# Shaping an antibody to the helices and loops of an HTH domain

This site asks a binder to cover greasy side chains while satisfying the charges and backbone groups among them. The target, a bacterial HTH cro/C1-type domain-containing protein, presents hydrophobic helix surfaces, a loop with exposed backbone, and several basic residues. The binder is an antibody Fv. Structures and outcomes here are computed rather than measured, with each mutant's effect inferred from its modelled interface.

Target sequence: MNIDLLKAEIVRQGLTISKVAAAIGVSDATLYSRFSKASGKPFSLELASKLSQYLGLSPDTAFNIFLKNN

Starting design: VH: EVKLDETGGGLVQPGRPMKLSCVASGFSFNLKLMNWVRQSPEKGLEWVAQINFGTDGSETYYSDSVKGRFTISRDDSKSSVYLQMNNLRVEDMGIYYCTGLYGIKQYWGQGTSVTVSS VL: DVVMTQTPLSLPVSLGDQASISCRSSQSLYDEIGNTMLRWYLQKPGQSPKVLIYKASNRESGVPDRFSGSGSGTDFTLKISRVEAEDLGVYFCSQDLYVDDTFGGGTKLEIK

Structure prediction before any mutation:
């Protein structure tokens, strides 16, 4: 999964982690922990789906962020 | 570019309702984050409400001073955001601005004046 | 709630002077994905606020380069290198990190 592409998409839309967390019904802490490089925790399919739907990700972009190995 | 245009302000007695409208024009664009912000001499600029397009429809958020009395809503087919204000109080008086995001750029309307007079 | 504190409340200047306005937040405005979520606005008499600076230091399109924003964390500064008549009005800062945006109390830039 490519966390830097996800961060770039949030920034491109003028959003913040806190605003995204609010919109998809998770805590700030939950979403911040997924962006921590030290954590390395994978995004659940449910969380990836909510993020993809809220951000309006194309299938290709969602694949490149959540599924493609780098 | 994007232009925001507020209407619906005027004089209202305390306890009465009023509905504000905000129309976005310029492009067909993402109305993902829209807000109402008010300005008064006593409190300055004060965020009132936000509507955000969430996973199960629009998510709404309110300042504590207006919760239970105000309702923000949107009609994307009309590129419009509304603020239904019920049980208006003198402290709600001010200029109400609609704001919105298009990418990283934030837009402000010209404002509509709300006067609450006993 | 994030409290935004501006100083000074009033800033009398002569045209051509440098002006400096301070904004302090009660907590960090750094979003952990790499951005500092502070905006500066100018409100001219009879007009709505207009964005000058976003993300603490980036000038909005059409804003003259005599305007500069700086700072990080909780302490921010707007500088005007040479004040012109069109710069007079009230300056506001705001945080845009959380859902409930909050605003500074304003700084009136006026002629001595």
């Amino acid at each position: 999964m490519n966390i830097d592409l996800l961060k770039a998409e949030i920034v491109r839309q003028g959003l913040t982690i806190s605003k995204v967390a609010a919109a998809i019904g998770v805590s700030d802490a939950t979403l911040y922990s997924r962006f921590s490089k030290a954590s390395g925790k994978p995004f659940s399919l449910e969380l990836a789906s909510k993020l993809s739907q809220y951000l309006g990700l194309s299938p290709d972009t969602a694949f490149n962020i959540f599924l493609k190995n780098n | 570019e994007v232009k925001l245009d507020e209407t619906g302000g005027g004089l209202v007695q305390p306890g009465r309702p009023m509905k504000l409208s905000c129309v976005a024009s310029g492009f067909s664009f993402n109305l993902k984050l829209m807000n109402w912000v008010r300005q008064s001499p006593e409190k300055g600029l004060e965020w009132v409400a936000q509507i955000n397009f969430g996973t199960d429809g629009s998510e709404t958020y309110y300042s504590d001073s207006v919760k239970g009395r105000f309702t923000i809503s949107r009609d994307d087919s009309k590129s419009s955001v509304y603020l239904q204000m019920n049980n208006l109080r003198v402290e709600d008086m001010g200029i109400y601005y609609c704001t919105g995001l298009y990418g990283i750029k934030q837009y402000w309307g010209q404002g509509t004046s709300v006067t609450v007079s006993s | 709630d994030v409290v935004m504190t501006q100083t000074p409340l009033s800033l009398p200047v002569s045209l051509g002077d440098q002006a400096s306005i301070s904004c302090r937040s009660s907590q960090s405005l750094y979003d952990e994905i790499g951005n500092t979520m502070l905006r500066w606005y100018l409100q001219k008499p009879g007009q709505s606020p207009k964005v000058l600076i976003y993300k603490a230091s980036n000038r909005e399109s059409g804003v003259p380069d005599r305007f500069s924003g700086s700072g990080s964390g909780t302490d921010f500064t707007l500088k005007i290198s040479r004040v012109e008549a069109e710069d007079l009005g009230v300056y506001f800062c705001s945080q845009d990190l959380y859902v409930d945006d909050t605003f500074g109390g304003g700084t009136k830039l006026e002629i001595k």

Numbering runs sequentially along each chain. Binder residues carry VH or VL, and unprefixed residues belong to the target. Initially, VL Ile33 covers Lys7, Ile10, Val11 and Ile17, VL Asp96 and VL Asp101 pair with Lys19, and VH reaches across Leu15, Ala23 and Tyr54.

Each mutant is compared with the baseline, the best design so far. Its substitutions carry forward only if it improves on that baseline.

## VH F53L/I104L and VL E32V

This mutant is predicted to bind less avidly than the baseline. In CDR-L1, VL Val32 keeps the glutamate's contact with Tyr32 and adds Ile17. Both VH positions only graze the target before and after, while VH Leu33 loses Leu15. The added hydrophobic contact apparently cannot offset the other changes.

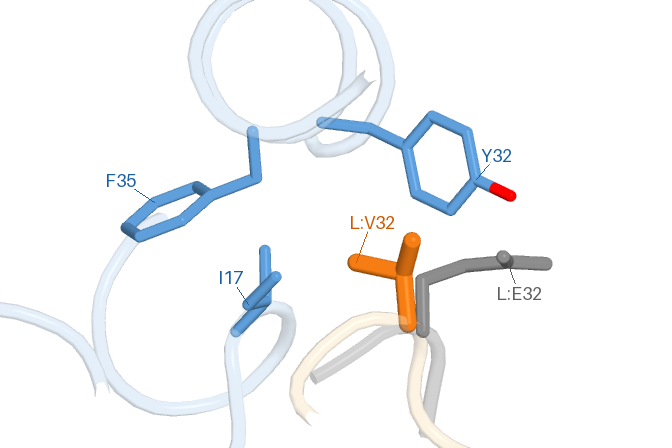
VL E32V beside Ile17, Tyr32 and Phe35, with the old side chain gray, the new one orange and target residues blue. In every panel, a dashed line is a polar contact in that particular model; the description keeps to bonds found in a majority of the models.

## VH K32T/N52D/G103M and VL Y98L

With these substitutions, the binder is expected to bind far less avidly. No reliable complex emerges. In the baseline, VH Lys32 lies against Leu15 and Tyr54 and hydrogen-bonds to the Tyr54 backbone, a reach threonine probably lacks. VH Asn52's bond to Tyr54 and VL Tyr98's contact with Ser18 are also at stake.

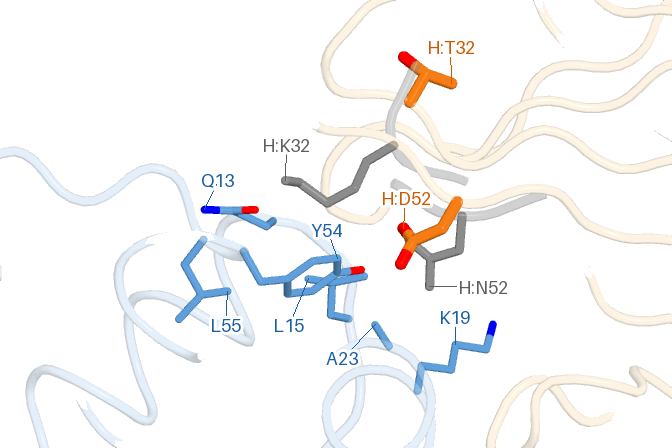
VH N52D/K32T laid onto the baseline pose near Leu15, Ala23 and Tyr54.

## VH N52V/G103Y and VL N35Q/V99D

Predicted affinity is essentially unaltered. VH Val52 keeps Ala23 but cannot hydrogen-bond to Tyr54, and VL Asp96 loses its salt bridge. In exchange, VH Tyr103 rests on Arg12 and Gln13, which glycine only skimmed, and VL Gln35 bonds to the Leu15 backbone. Gains and losses seem to cancel.

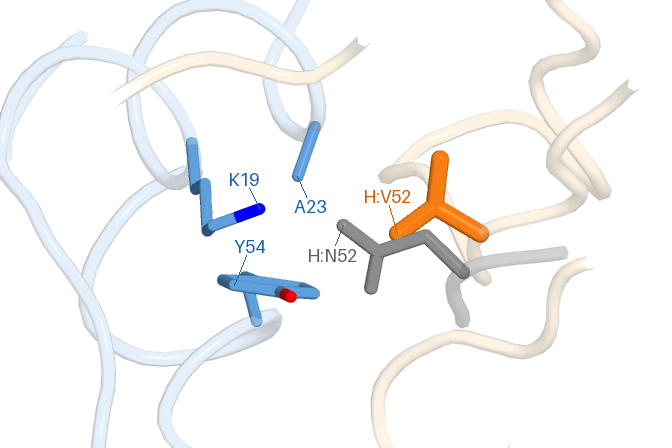
VH N52V near Lys19, Ala23 and Tyr54.

## VH I104F and VL I33L/M37I/L97S

As modelled, this binder should bind much less avidly than the baseline. VL Leu33 preserves the isoleucine's contacts, and VH Phe104 gains packing against Val11 and Gly14. However, VL Ile37 and VL Ser97 both give up packing on Thr16, and VL Asp101 loses its salt bridge to Lys19. Loosening the central contacts may outweigh a peripheral gain.

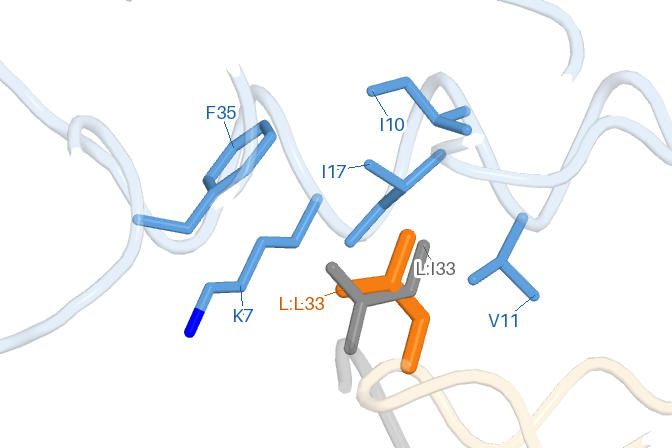
VL I33L among Lys7, Ile10, Val11 and Ile17.

## VH F53Y/G103W and VL D31N/Y98K

With this set, the mutant is predicted to bind far less avidly. Its placement is uncertain, so only the old contacts guide us. VL Asp31 bonds to the Ile17 backbone, and neutral asparagine may do so less well. VL Lys98 replaces a ring at Ser18 with positive charge, possibly repelling Lys19, while VH Trp103 adds bulk near Arg12.

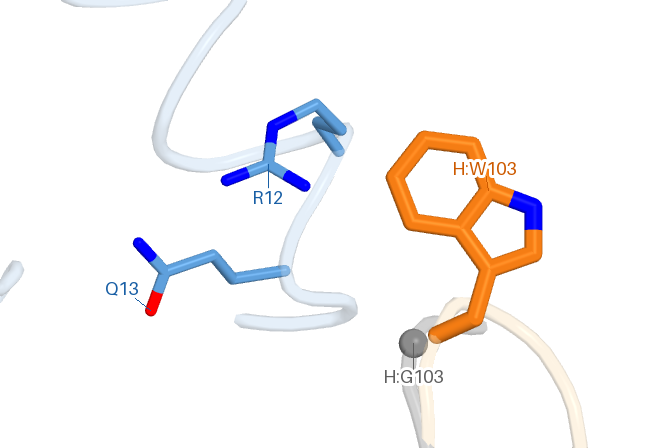
VH G103W laid onto the baseline pose beside Arg12 and Gln13.

## VH N52L/G103T and VL D96E

Expected affinity is about unchanged. VH Leu52 trades the hydrogen bond to Tyr54 for broader packing across Lys19, Ala22 and Ala23. VL Glu96 keeps its charge yet loses the salt bridge to Lys19, a reminder that ion pairs depend on geometry. VH Thr103 stays marginal. Again, a nonpolar residue at VH 52 appears tolerable.

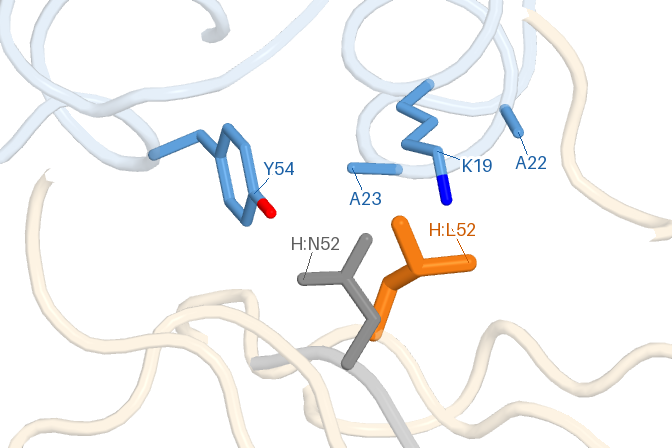
VH N52L with Lys19, Ala22, Ala23 and Tyr54.

## VH N30Q/I104L and VL E32K/Y98G

The binder carrying these is expected to bind less avidly than the baseline. VL Gly98 gives up the ring's contact with Ser18, although its backbone bonds to Lys19, and neighboring VL Leu97 stops packing on Thr16. VL Lys32 still meets Tyr32 despite its reversed charge. Neither VH substitution gains a contact, so weaker CDR-L3 packing is a plausible cause.

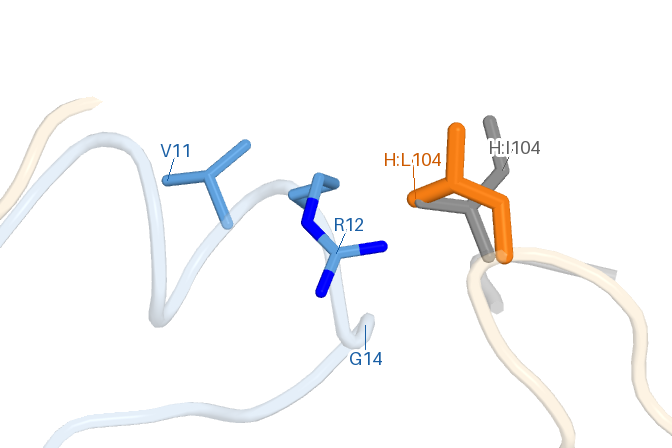
VH I104L near Val11, Arg12 and Gly14.

## VH L33Y/I104T and VL D31E

With this set, the binder is predicted to bind more avidly, and it becomes the baseline. VH Tyr33 retains leucine's packing on Leu15 and Lys19 and adds a hydrogen bond to Lys19. VL Glu31, a methylene longer than aspartate, keeps the Ile17 backbone bond and also bonds to the Ser18 backbone and Tyr32. VH Thr104 remains peripheral, while VH Lys32 gains a bond to Gln13. Adding polar partners to existing packing probably helps, though no substitution is isolated.

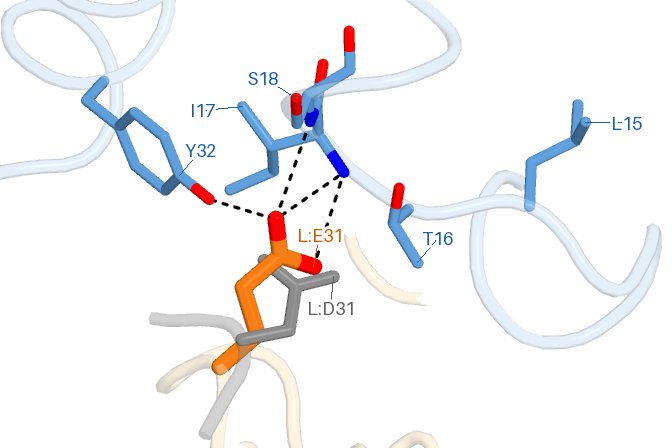
VL D31E beside Thr16, Ile17, Ser18 and Tyr32.

## VH Y33Q/F53I/L101I and VL E31N

Predicted affinity is severely compromised. No dependable pose remains to inspect. The substitutions remove VH Tyr33's ring, reshape VH Leu101 where it meets Leu15, and shorten and neutralize VL Glu31. Together they plausibly undermine both chains' hold on the stretch from Leu15 to Lys19.

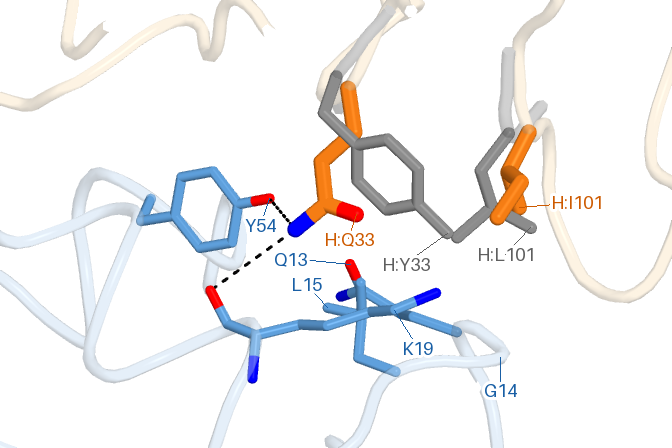
VH Y33Q/L101I near Gly14, Leu15 and Lys19.

## VH N52P/G103M and VL I33L/Y98H

This mutant is expected to bind more avidly than the baseline, and so replaces it. VL His98 hydrogen-bonds to Ser18, where tyrosine only packed, and VH Met103 lies against Arg12, which glycine could not reach. VH Pro52 and VL Leu33 preserve their predecessors' contacts, although VL Glu31 slips from Thr16 and Ile17. Both VH G103M and VL I33L appeared earlier in much weaker predictions, so accompanying substitutions evidently matter.

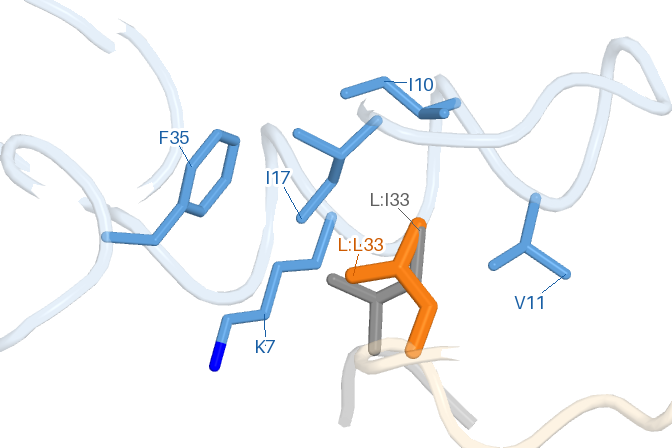
VL I33L with Lys7, Ile10, Val11, Ile17 and Phe35.

## VH Y33E/G54Q and VL L33W

Here the modelled binder may well bind far less avidly. VL Trp33 keeps the leucine's contacts and reaches Phe35, but the pose shifts. VH Glu33 leaves Leu15 and Lys19 for Ala23 and Tyr54, and VH Lys32 loses Gln13 and Leu15. Extra bulk in one chain, or the missing ring in the other, may disturb the overall fit.

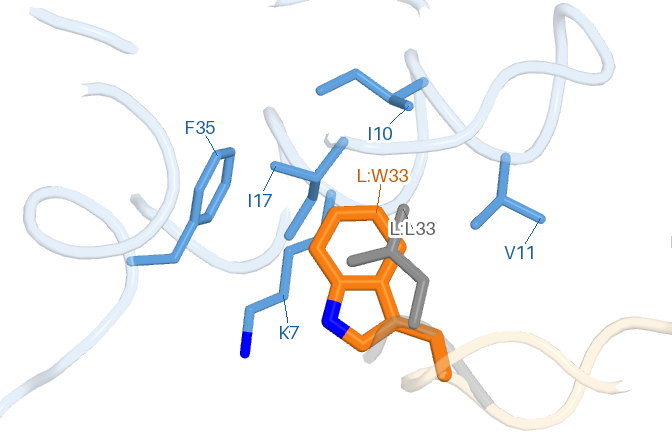
VL L33W among Lys7, Ile10, Val11, Ile17 and Phe35.

## VH Y33M/L101Q and VL L33P

Computed affinity is about the same. Yet VH Met33 and VL Pro33 surrender most of their predecessors' contacts. VH Gln101 exchanges packing on Gly14 and Leu15 for a bond to the Gly14 backbone, and VL Glu31 regains Thr16 and the Ile17 backbone. These gains may compensate, but the contacts do not fully explain the result.

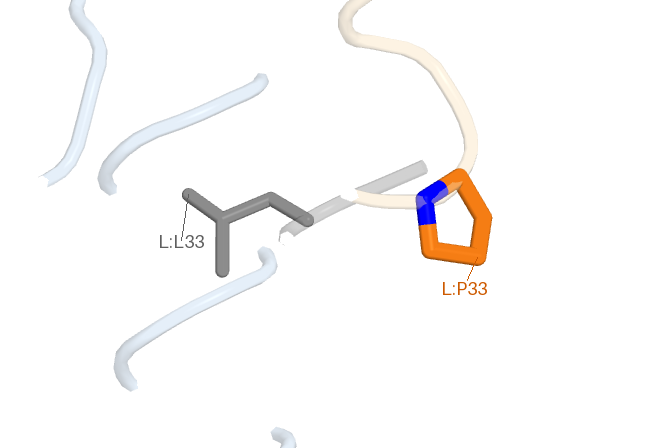
VL L33P, with the old binder laid onto the new pose and no target residue close enough to draw.

## VH Y33R/P52R and VL D101E

This binder is predicted to bind much less avidly than the baseline. It finds no credible placement. Arginines replace VH Tyr33 at Lys19 and VH Pro52 at Ala23, probably bringing repulsion and crowding. Lengthening VL Asp101 may also spoil its salt bridge to Lys19.

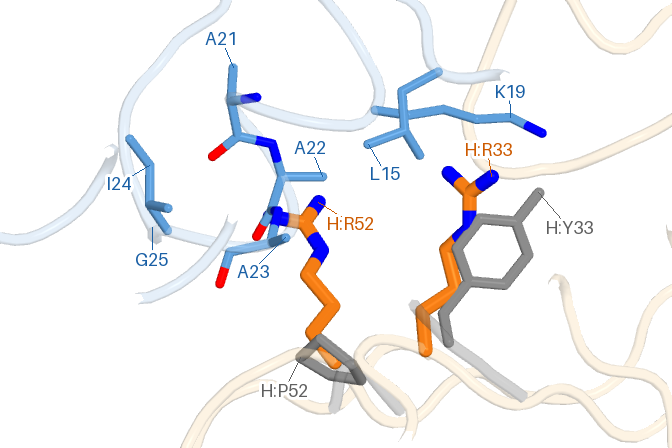
VH Y33R/P52R laid onto the baseline pose near Leu15, Lys19 and Ala23.

## VH K32L and VL E32L/H98E

With these changes, binding is expected to be far weaker. The complex cannot be modelled with confidence. Leucine cannot reproduce VH Lys32's side-chain hydrogen bonds to Gln13 and the Tyr54 backbone. The mutant also replaces VL Glu32 beside Ile17 and Tyr32, and VL His98 at Ser18, so the cost may be shared.

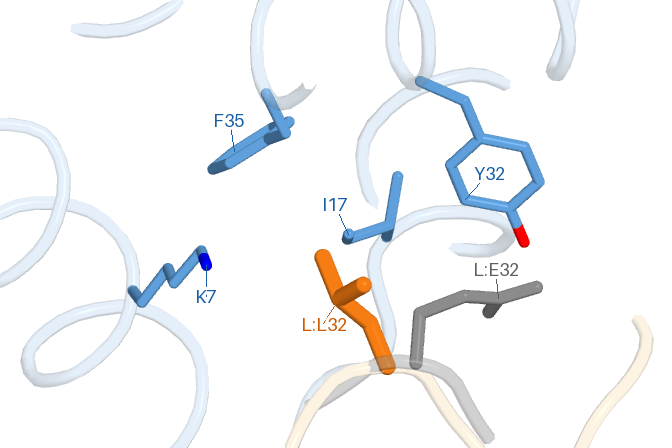
VL E32L laid onto the baseline pose near Ile17, Tyr32 and Phe35.

## VH Y33F/T104I and VL L33Y/V99A

Expected affinity falls sharply. VH Phe33 packs more widely but lacks the hydroxyl that bonded to Lys19, and VL Arg39 now sits unfavorably close to that lysine. VL Tyr33 keeps Lys7 and Val11 but loses Ile10 and Ile17, suggesting a poor fit. VH Ile104 gains Gly14, while VH Lys32 loses Gln13 and Leu15.

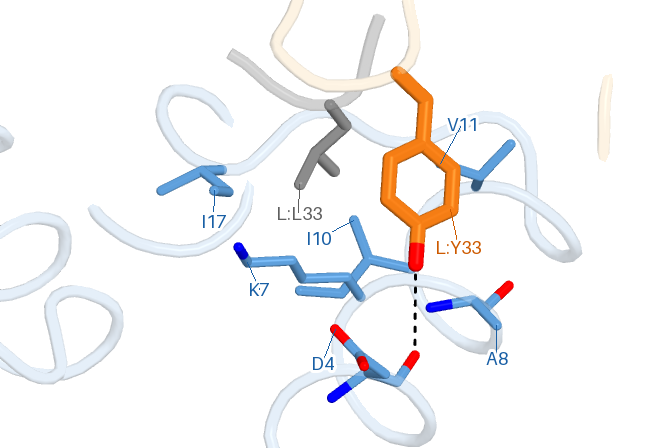
VL L33Y near Lys7, Ile10, Val11 and Ile17.

## VH K32R/T104K and VL E32G/V99L

As modelled, this mutant should bind far less avidly than the baseline. VH Arg32 keeps a bond to the Tyr54 backbone but abandons Gln13 and Leu15 for Leu55, so charge alone seems insufficient. VL Gly32 loses packing on Ile17 and Tyr32. VH Lys104 and VL Leu99 gain contacts, though the lysine's include the like-charged Arg12.

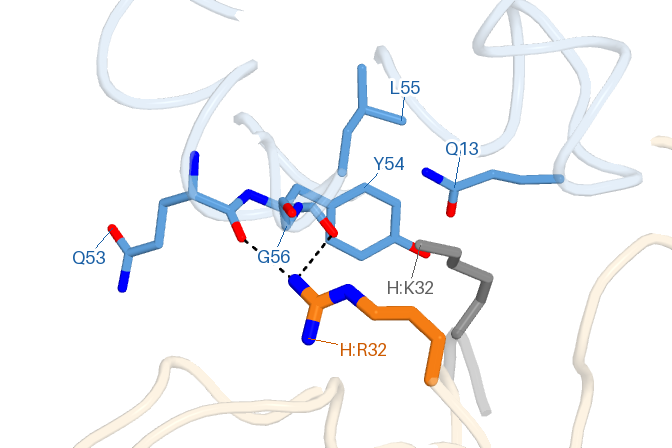
VH K32R near Gln13, Tyr54 and Leu55, with the old binder laid onto the new pose.

## VH F53I/T55Q/L101Y

With these substitutions, the binder is predicted to bind much less avidly. VH Tyr101 has no stable contact where leucine covered Gly14 and Leu15, and VH Glu59 loses Ala23 and Gly25. VH Ile53 and VH Gln55 meet Tyr54 much as before. The ring may not fit against the loop, although VH Phe53 could also have a structural role.

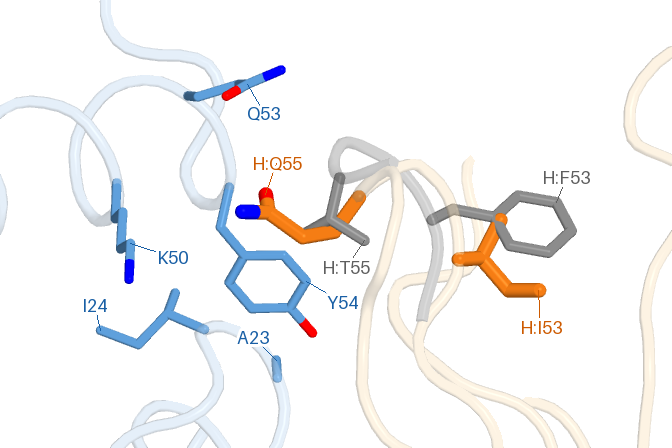
VH T55Q/F53I near Ala23, Gln53 and Tyr54.

## What this target asks of a binder

The best design carries VH L33Y/N52P/G103M/I104T and VL D31E/I33L/Y98H. It is predicted to bind far more avidly than the start, with a confidently modelled interface.

Final design: VH: EVKLDETGGGLVQPGRPMKLSCVASGFSFNLKYMNWVRQSPEKGLEWVAQIPFGTDGSETYYSDSVKGRFTISRDDSKSSVYLQMNNLRVEDMGIYYCTGLYMTKQYWGQGTSVTVSS VL: DVVMTQTPLSLPVSLGDQASISCRSSQSLYEELGNTMLRWYLQKPGQSPKVLIYKASNRESGVPDRFSGSGSGTDFTLKISRVEAEDLGVYFCSQDLHVDDTFGGGTKLEIK

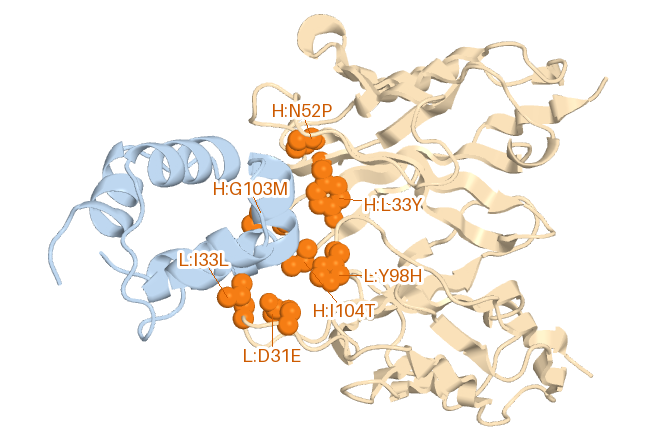
The final complex, with the target pale blue, the binder pale orange and side chains that differ from the start as orange spheres.

Because substitutions came in groups, these preferences remain inferences. Around Lys19, the predictions favor aspartates at VL 96 and VL 101, with tyrosine at VH 33 supplying both packing and a hydrogen bond. They favor lysine at VH 32 to span Gln13, Leu15 and Tyr54, histidine at VL 98 for Ser18, and glutamates at VL 31 and VL 32, near Ile17 and Tyr32.

Elsewhere they favor nonpolar side chains of moderate size: leucine at VL 33 against Ile10 and Val11, leucine at VH 101 against Leu15, proline at VH 52 against Ala23, and methionine at VH 103 along Arg12. They disfavor large rings at VL 33 and VH 101, charge at VH 33 or VH 52, added positive charge near Lys19, and replacing VH Lys32 or VH Phe53.